A lone phenylalanine, set on a strand between a helix and a spread of acidic side chains, marks the site that a nanobody (VHH) addresses on a PepSY domain-containing protein from Cyanophyceae. All structures and binding outcomes described here are computed predictions rather than measurements.

Target sequence: MDLIRQFSYFLVGIVLMEMTFTAAIARGNDRDVTPQEQQRIVQTLNAMGCRSFDDAEYDIDKRRFEIDDAVCADGREYEIYLNSDYQVIKKEPED

Starting nanobody: QVQLVESGGGLVQPGRSLRLSCAASGYIFNFYKMAWYRQAPGKQRELVASIYSDGITKYADSVKGRFTISRDNGKNTVYLQMNSLKPEDTAVYYCNVGKQKYWGQGTQVTVSS

Folding the sequences together gives this model.
Amino acid sequence: MDLIRQFSYFLVGIVLMEMTFTAAIARGNDRDVTPQEQQRIVQTLNAMGCRSFDDAEYDIDKRRFEIDDAVCADGREYEIYLNSDYQVIKKEPED
Amino acid sequence: QVQLVESGGGLVQPGRSLRLSCAASGYIFNFYKMAWYRQAPGKQRELVASIYSDGITKYADSVKGRFTISRDNGKNTVYLQMNSLKPEDTAVYYCNVGKQKYWGQGTQVTVSS
Repeated sequence: MDLIRQFSYFLVGIVLMEMTFTAAIARGNDRDVTPQEQQRIVQTLNAMGCRSFDDAEYDIDKRRFEIDDAVCADGREYEIYLNSDYQVIKKEPED
Repeated sequence: QVQLVESGGGLVQPGRSLRLSCAASGYIFNFYKMAWYRQAPGKQRELVASIYSDGITKYADSVKGRFTISRDNGKNTVYLQMNSLKPEDTAVYYCNVGKQKYWGQGTQVTVSS
């Protein structure tokens, strides 16, 4: 059995494992919202009396939008969660 | 896709003024908090001013009374009026949106005798 062939099979195995591991790491829980999603989020927030936020993301695993530091009609900041149909699941005051 | 382009930097003498602009593109302009940061050589990037879509502003203590942040929603642009400039204001100034997620390339401000 040729040592060079043995080494080549071992290297191929390592590369495949690294690519699989890297792909799993690159698939984090959150992604940026799309421009279309942003428009729908803004419509929902406006309807509930909120006028601004710091960021909006989509949590892929939980299948929900997360809106950070939304400023609403009472002047307070909230963390707001919407489902995939843009319905409010939760509105929590920021600490 | 969000793009931020800063302009208006330059070399000025102490006591003079500059006005920075940041043109934003995409769907971020009417509802996002926007901010200016700066980074001096060898220092960490620091917040200078922020403005919410409802017009509420916040400033770093070192610039209060001298700098004014404003926004024009019709032009998707945020401004920083910098008055009474001091040598310690020398830095690269960055526009930011999305909780530090999106940054422009920066504009250099140099205040020197």

Residues are numbered sequentially along each chain, without an antibody numbering scheme. At the start, binder F31 and K33 in CDR1 form backbone hydrogen bonds with that phenylalanine, target F53. CDR2 lies against target R51, S52, V71 and E77, while CDR3 lysines pair with target D32, D55, E57 and D68. Each design is built from and compared with the reference, the best design so far.

Design 1 combines Y52F, G98K and Q100E. Binder Y52 rests on target S52 and V71 and hydrogen bonds to E77, G98 grazes target D54 and D55, and Q100 has no lasting contact. The calculation disfavors the combination. F52 keeps the packing but loses the hydrogen bond, K98 forms salt bridges with target D32 and D55 and bonds to the A56 backbone, and E100 stays free. The cost cannot be assigned to any one mutation.

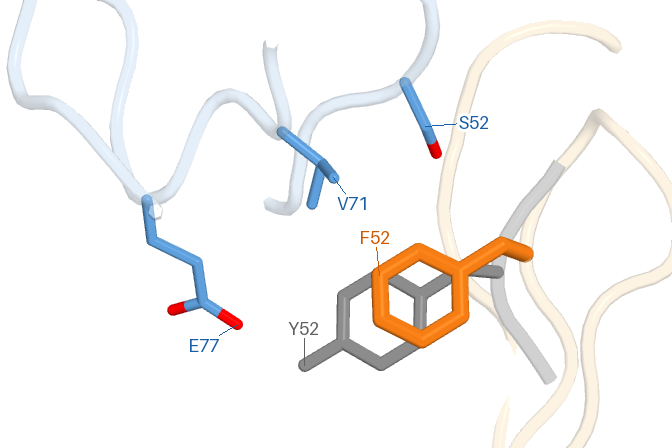
Y52F beside target S52, V71 and E77, with the old side chain in gray, the new one in orange and target residues in blue. Dashes in these pictures mark polar contacts in a single prediction; the text follows the consensus of the predictions, so the two can differ.

Design 2 makes N30K at a CDR1 position with no regular partner on the target. It is disfavored. The lysine finds no partner either, so the contacts leave the result unexplained.

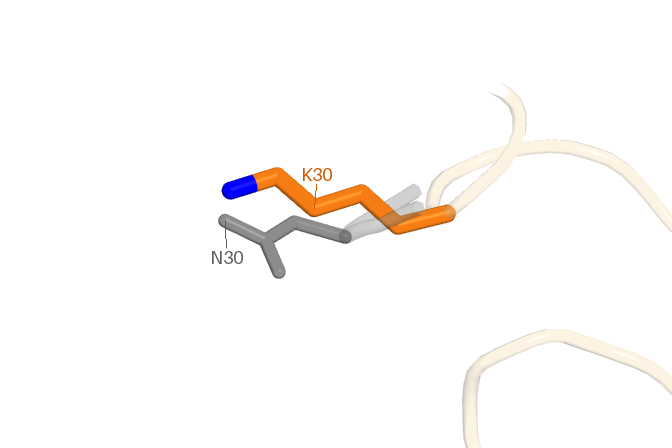
N30K, with no target residue near enough to draw.

Design 3 introduces Y27F in CDR1, where the tyrosine lies against target P35 and Q38. The calculation strongly favors it, and it becomes the reference. F27 only brushes Q38, but neighboring binder I28 now settles onto target Q38, Q39 and V42, while some contacts with target S52 disappear. Removing the hydroxyl may let the loop shift and bring the nonpolar isoleucine against the helix.

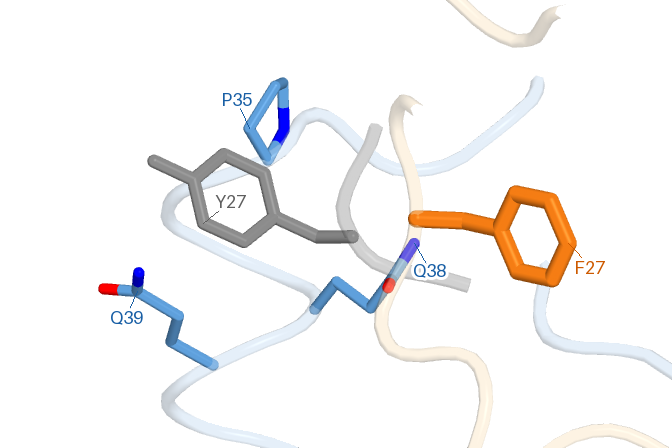
Y27F with target P35, Q38 and Q39.

Design 4 joins F31M, K58E and G98V. Binder F31 nestles among target V42, L45, N46 and the stretch from C50 to F53. K58 lightly meets target E77, and G98 skims target D54 and D55. This set is strongly disfavored. No reliable bound arrangement emerges, so new contacts cannot be read. Losing the aromatic ring, placing an acid near E77 and crowding position 98 are all possible causes.

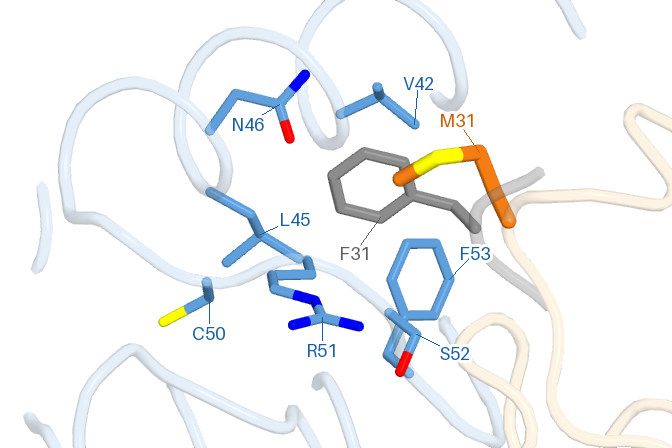
F31M with target V42, L45, N46 and C50 through F53.

Design 5 brings together F31Y, D54K and G98A. Binder F31 sits between the target's helix and strand, the binder's own D54 just reaches target V71, and G98 lies at the edge of target D54 and D55. The design is favored, and all three mutations carry forward. Y31 contacts target V42, R51 and F53 and keeps the backbone bond, K54 leans on target R51, and A98 meets target D55. Binder S53 loses its bond to the R51 backbone. Removing a negative charge near an acidic surface may help, though no mutation is isolated.

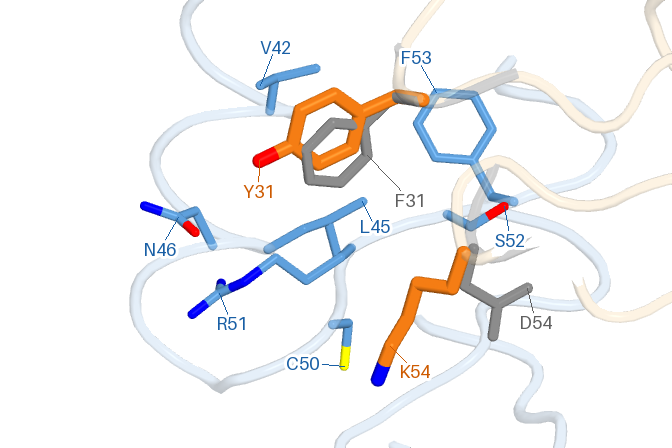
F31Y and D54K with target residues including V42, R51, S52 and F53.

Design 6 tries A98K, replacing the methyl group that rests on target D55. The calculation strongly disfavors the change. K98 still contacts D55 but forms no salt bridge here. A long side chain probably fits poorly at the base of CDR3, even with acids nearby.

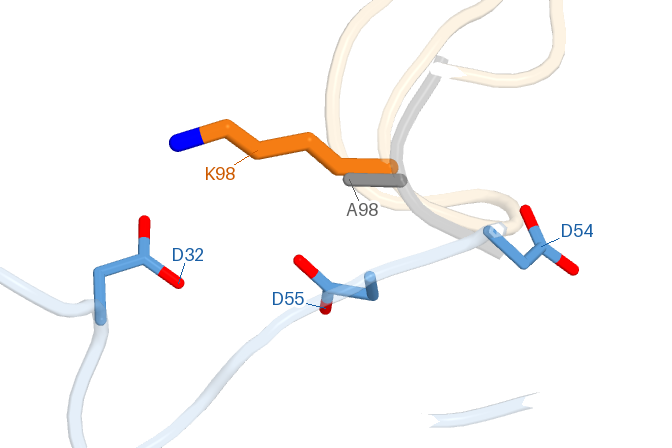
A98K with target D32, D54 and D55.

Design 7 takes Y52F alone, at a tyrosine that now touches target V71 and hydrogen bonds to E77. The calculation is about indifferent, and the reference keeps Y52. The phenylalanine spreads across target S52, F53, V71 and E77, and this packing may offset the missing bond. It also hints that the other mutations caused the setback in design 1, although the background differs.

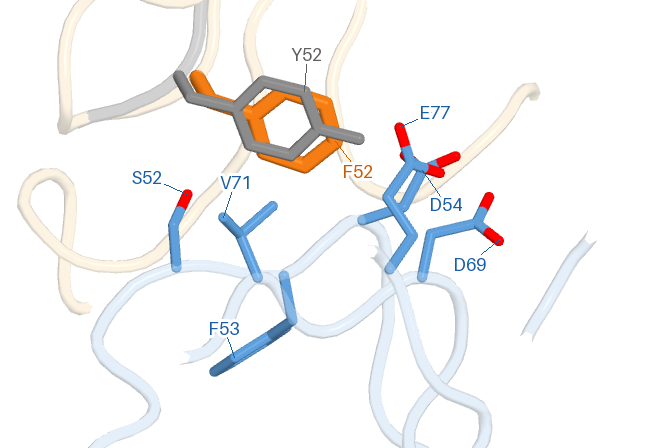
Y52F with target residues including S52, F53, V71 and E77.

Design 8 makes K54V in CDR2, where the lysine lies along target R51. It is favored by the calculation and becomes the reference. V54 contacts target R51 and S52, and binder S53 regains hydrogen bonds to the R51 backbone and to S52. A short, neutral side chain likely suits an arginine neighbor better than another positive charge does, letting the loop sit against the strand.

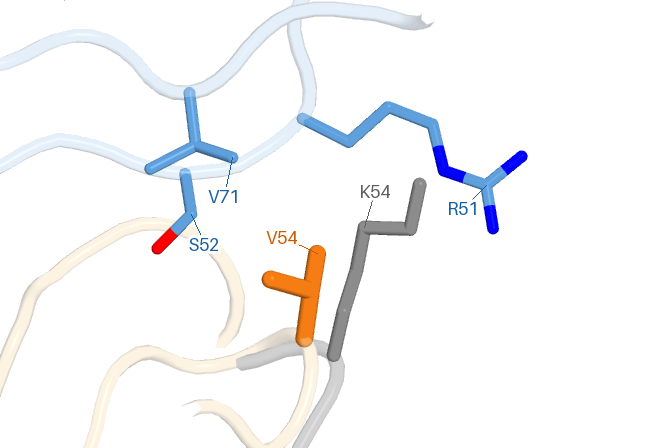
K54V with target R51, S52 and V71.

Design 9 applies A98G, removing the methyl that touches target D55. The result is essentially level, and A98 stays. Glycine makes only glancing contact with target D54 and D55, so the methyl seems to add little and is unlikely to explain design 5.

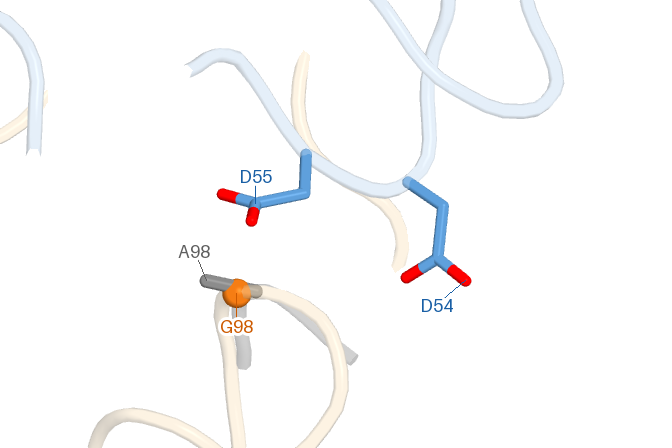
A98G with target D54 and D55.

Design 10 combines Y31L, S53T and A98N. Binder Y31 contacts target V42, R51 and F53, binder S53 hydrogen bonds to target R51 and S52, and A98 touches target D55. The calculation disfavors this by a wide margin. L31 keeps the F53 backbone bond but lies against target Q38 and V42, T53 loses the serine's bonds, and binder I28 lets go of target Q38 and Q39. New interactions, including a hydrogen bond from N98 to target D55 and salt bridges to target D69 and E77, do not compensate. The binder appears to shift, though which mutation drives this is unresolved.

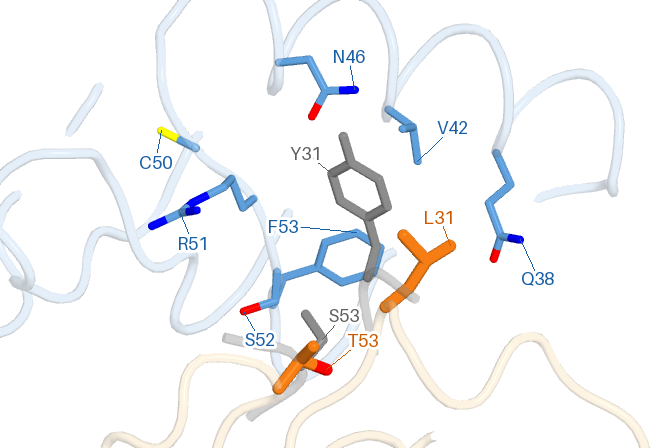
Y31L and S53T with target residues including Q38, V42, R51, S52 and F53.

Design 11 places A98R at the alanine facing target D55. This mutation is disfavored. R98 forms salt bridges with target D32 and D55 and bonds to the A56 backbone, but binder K101 loses its hold on target D32, and binder Y32 loses its bond to target Q38. The bulky arginine seems to gain its contacts by displacing existing ones.

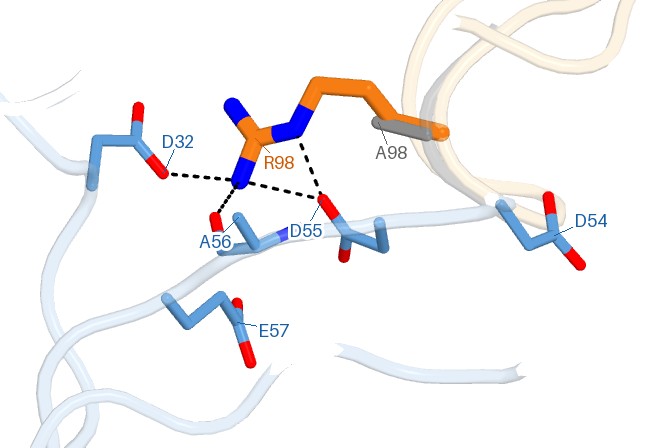
A98R with target D32 and D54 through E57.

Design 12 makes Y52Q, at a ring that now covers target S52, F53, D69, V71 and E77 and hydrogen bonds to E77. The calculation shows no clear preference, so the reference stands. Q52 keeps the E77 bond without the ring's packing, and binder Y31 loses its backbone bond to target S52. Taken with design 7, this suggests that either packing or a polar contact is enough here.

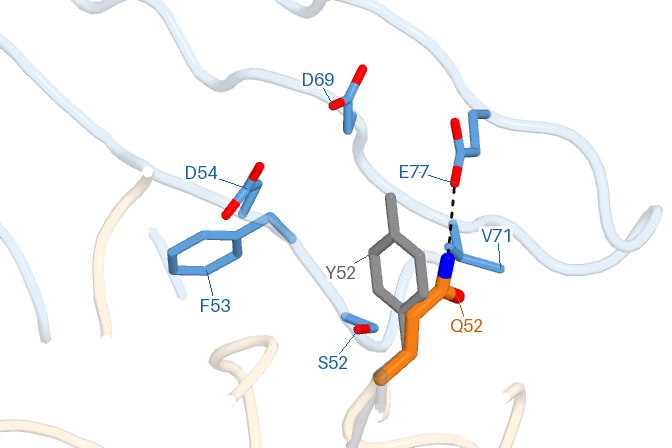
Y52Q with target residues including S52, D69, V71 and E77.

Design 13 introduces V54T where the valine meets target R51 and S52. It is neither favored nor disfavored to any clear degree, and V54 remains. T54 retains the R51 contact. Threonine is similar in shape and also uncharged, which may matter more than being strictly nonpolar.

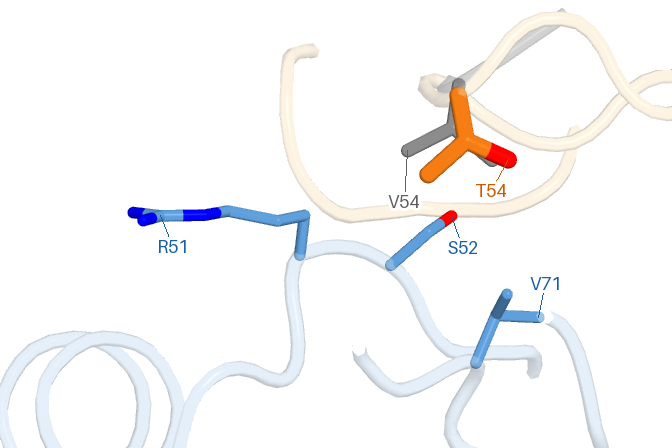
V54T with target R51, S52 and V71.

Design 14 applies Y31F to the ring lying against target V42, R51 and F53. The two versions come out about even, and Y31 is kept. F31 preserves those contacts and the backbone bonds, and also reaches target N46. The hydroxyl looks dispensable, which points indirectly to D54K as the useful part of design 5.

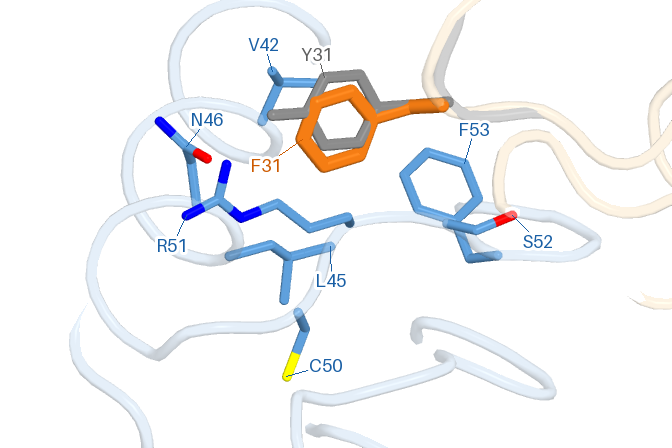
Y31F with target residues including V42, N46, R51 and F53.

Design 15 makes Y32H, at a binder tyrosine that lies against target Q38 and F53 and hydrogen bonds to Q38. The mutation is heavily disfavored by the calculation. H32 keeps the Q38 bond and F53 contact and adds a bond to the target D54 backbone, but it no longer packs against Q38. Binder Y52 also loses its packing with target F53, as does K99 with target D68. The smaller, more polar ring may seat the whole binder less snugly.

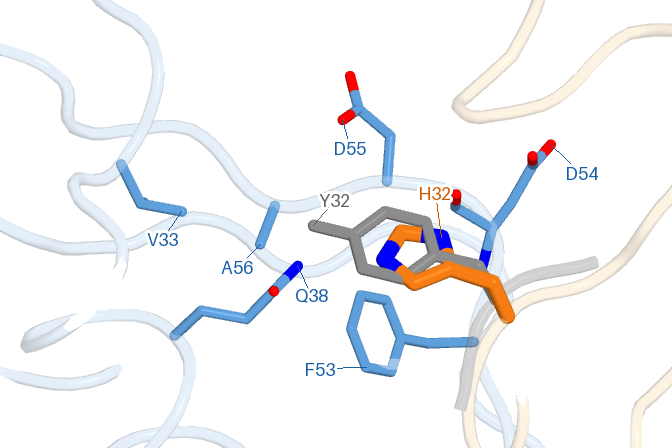
Y32H with target residues including Q38, F53 and D54.

Design 16 tries Y102R in CDR3, where the tyrosine hydrogen bonds to target D32. The calculation strongly disfavors it. R102 forms a salt bridge with D32 and binder K58 gains one with target E77, while binder K101 loses its packing against D32. Adjacent positive side chains may compete for the same acid, though the contacts hardly account for so large a drop.

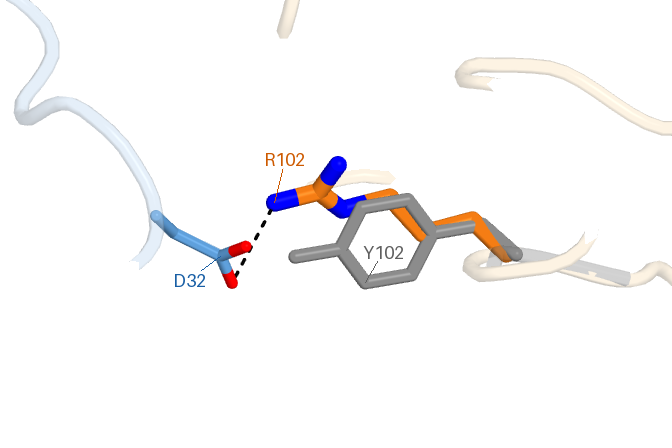
Y102R with target D32.

Design 17 introduces A98H at the alanine resting on target D55. It is disfavored, and A98 stays. H98 still touches D55, but binder K101 no longer packs against target D32. As with lysine and arginine, extra bulk at this position probably disturbs the fit of CDR3.

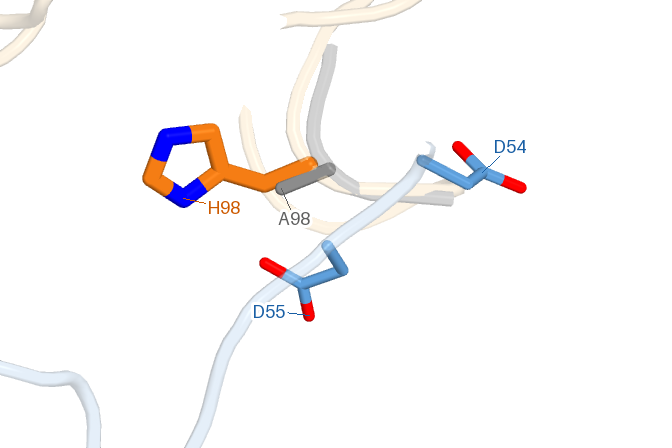
A98H with target D54 and D55.

The best design overall is design 8, which differs from the start by Y27F, F31Y, D54V and G98A. The calculation strongly favors it over the starting nanobody, and its interface is predicted with confidence.

Final sequence: QVQLVESGGGLVQPGRSLRLSCAASGFIFNYYKMAWYRQAPGKQRELVASIYSVGITKYADSVKGRFTISRDNGKNTVYLQMNSLKPEDTAVYYCNVAKQKYWGQGTQVTVSS

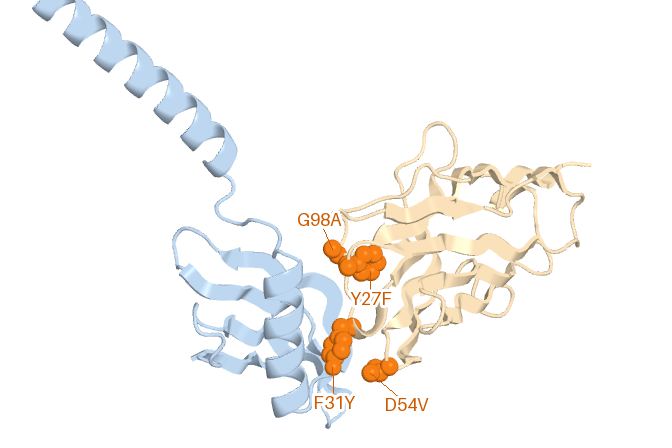
The final complex, with the target in pale blue, the binder in pale orange and side chains that differ from the start as orange spheres.

For this target, the predictions favor a binder whose CDR1 backbone pairs with target F53 through positions 31 and 33, with K33 reaching target D54. They favor phenylalanine or tyrosine at binder position 31, tyrosine over histidine at 32, and phenylalanine over tyrosine at 27, which goes with I28 lying on the target helix. In CDR2, the preferred arrangement has S53 hydrogen bonding to target R51 and S52, beside a compact, neutral valine or threonine at 54. Binder position 52 accepts tyrosine, phenylalanine or glutamine.

In CDR3, the favored designs meet the acidic patch with K99 on target D68, K101 on target D32, D55 and E57, and Y102 bonded to target D32, while position 98 stays as small as alanine or glycine. The predictions argue against bulk at 98 and against added positive charge at 30, 98 or 102. Even on this acidic surface, a new salt bridge is not expected to improve binding if it unsettles the contacts already in place.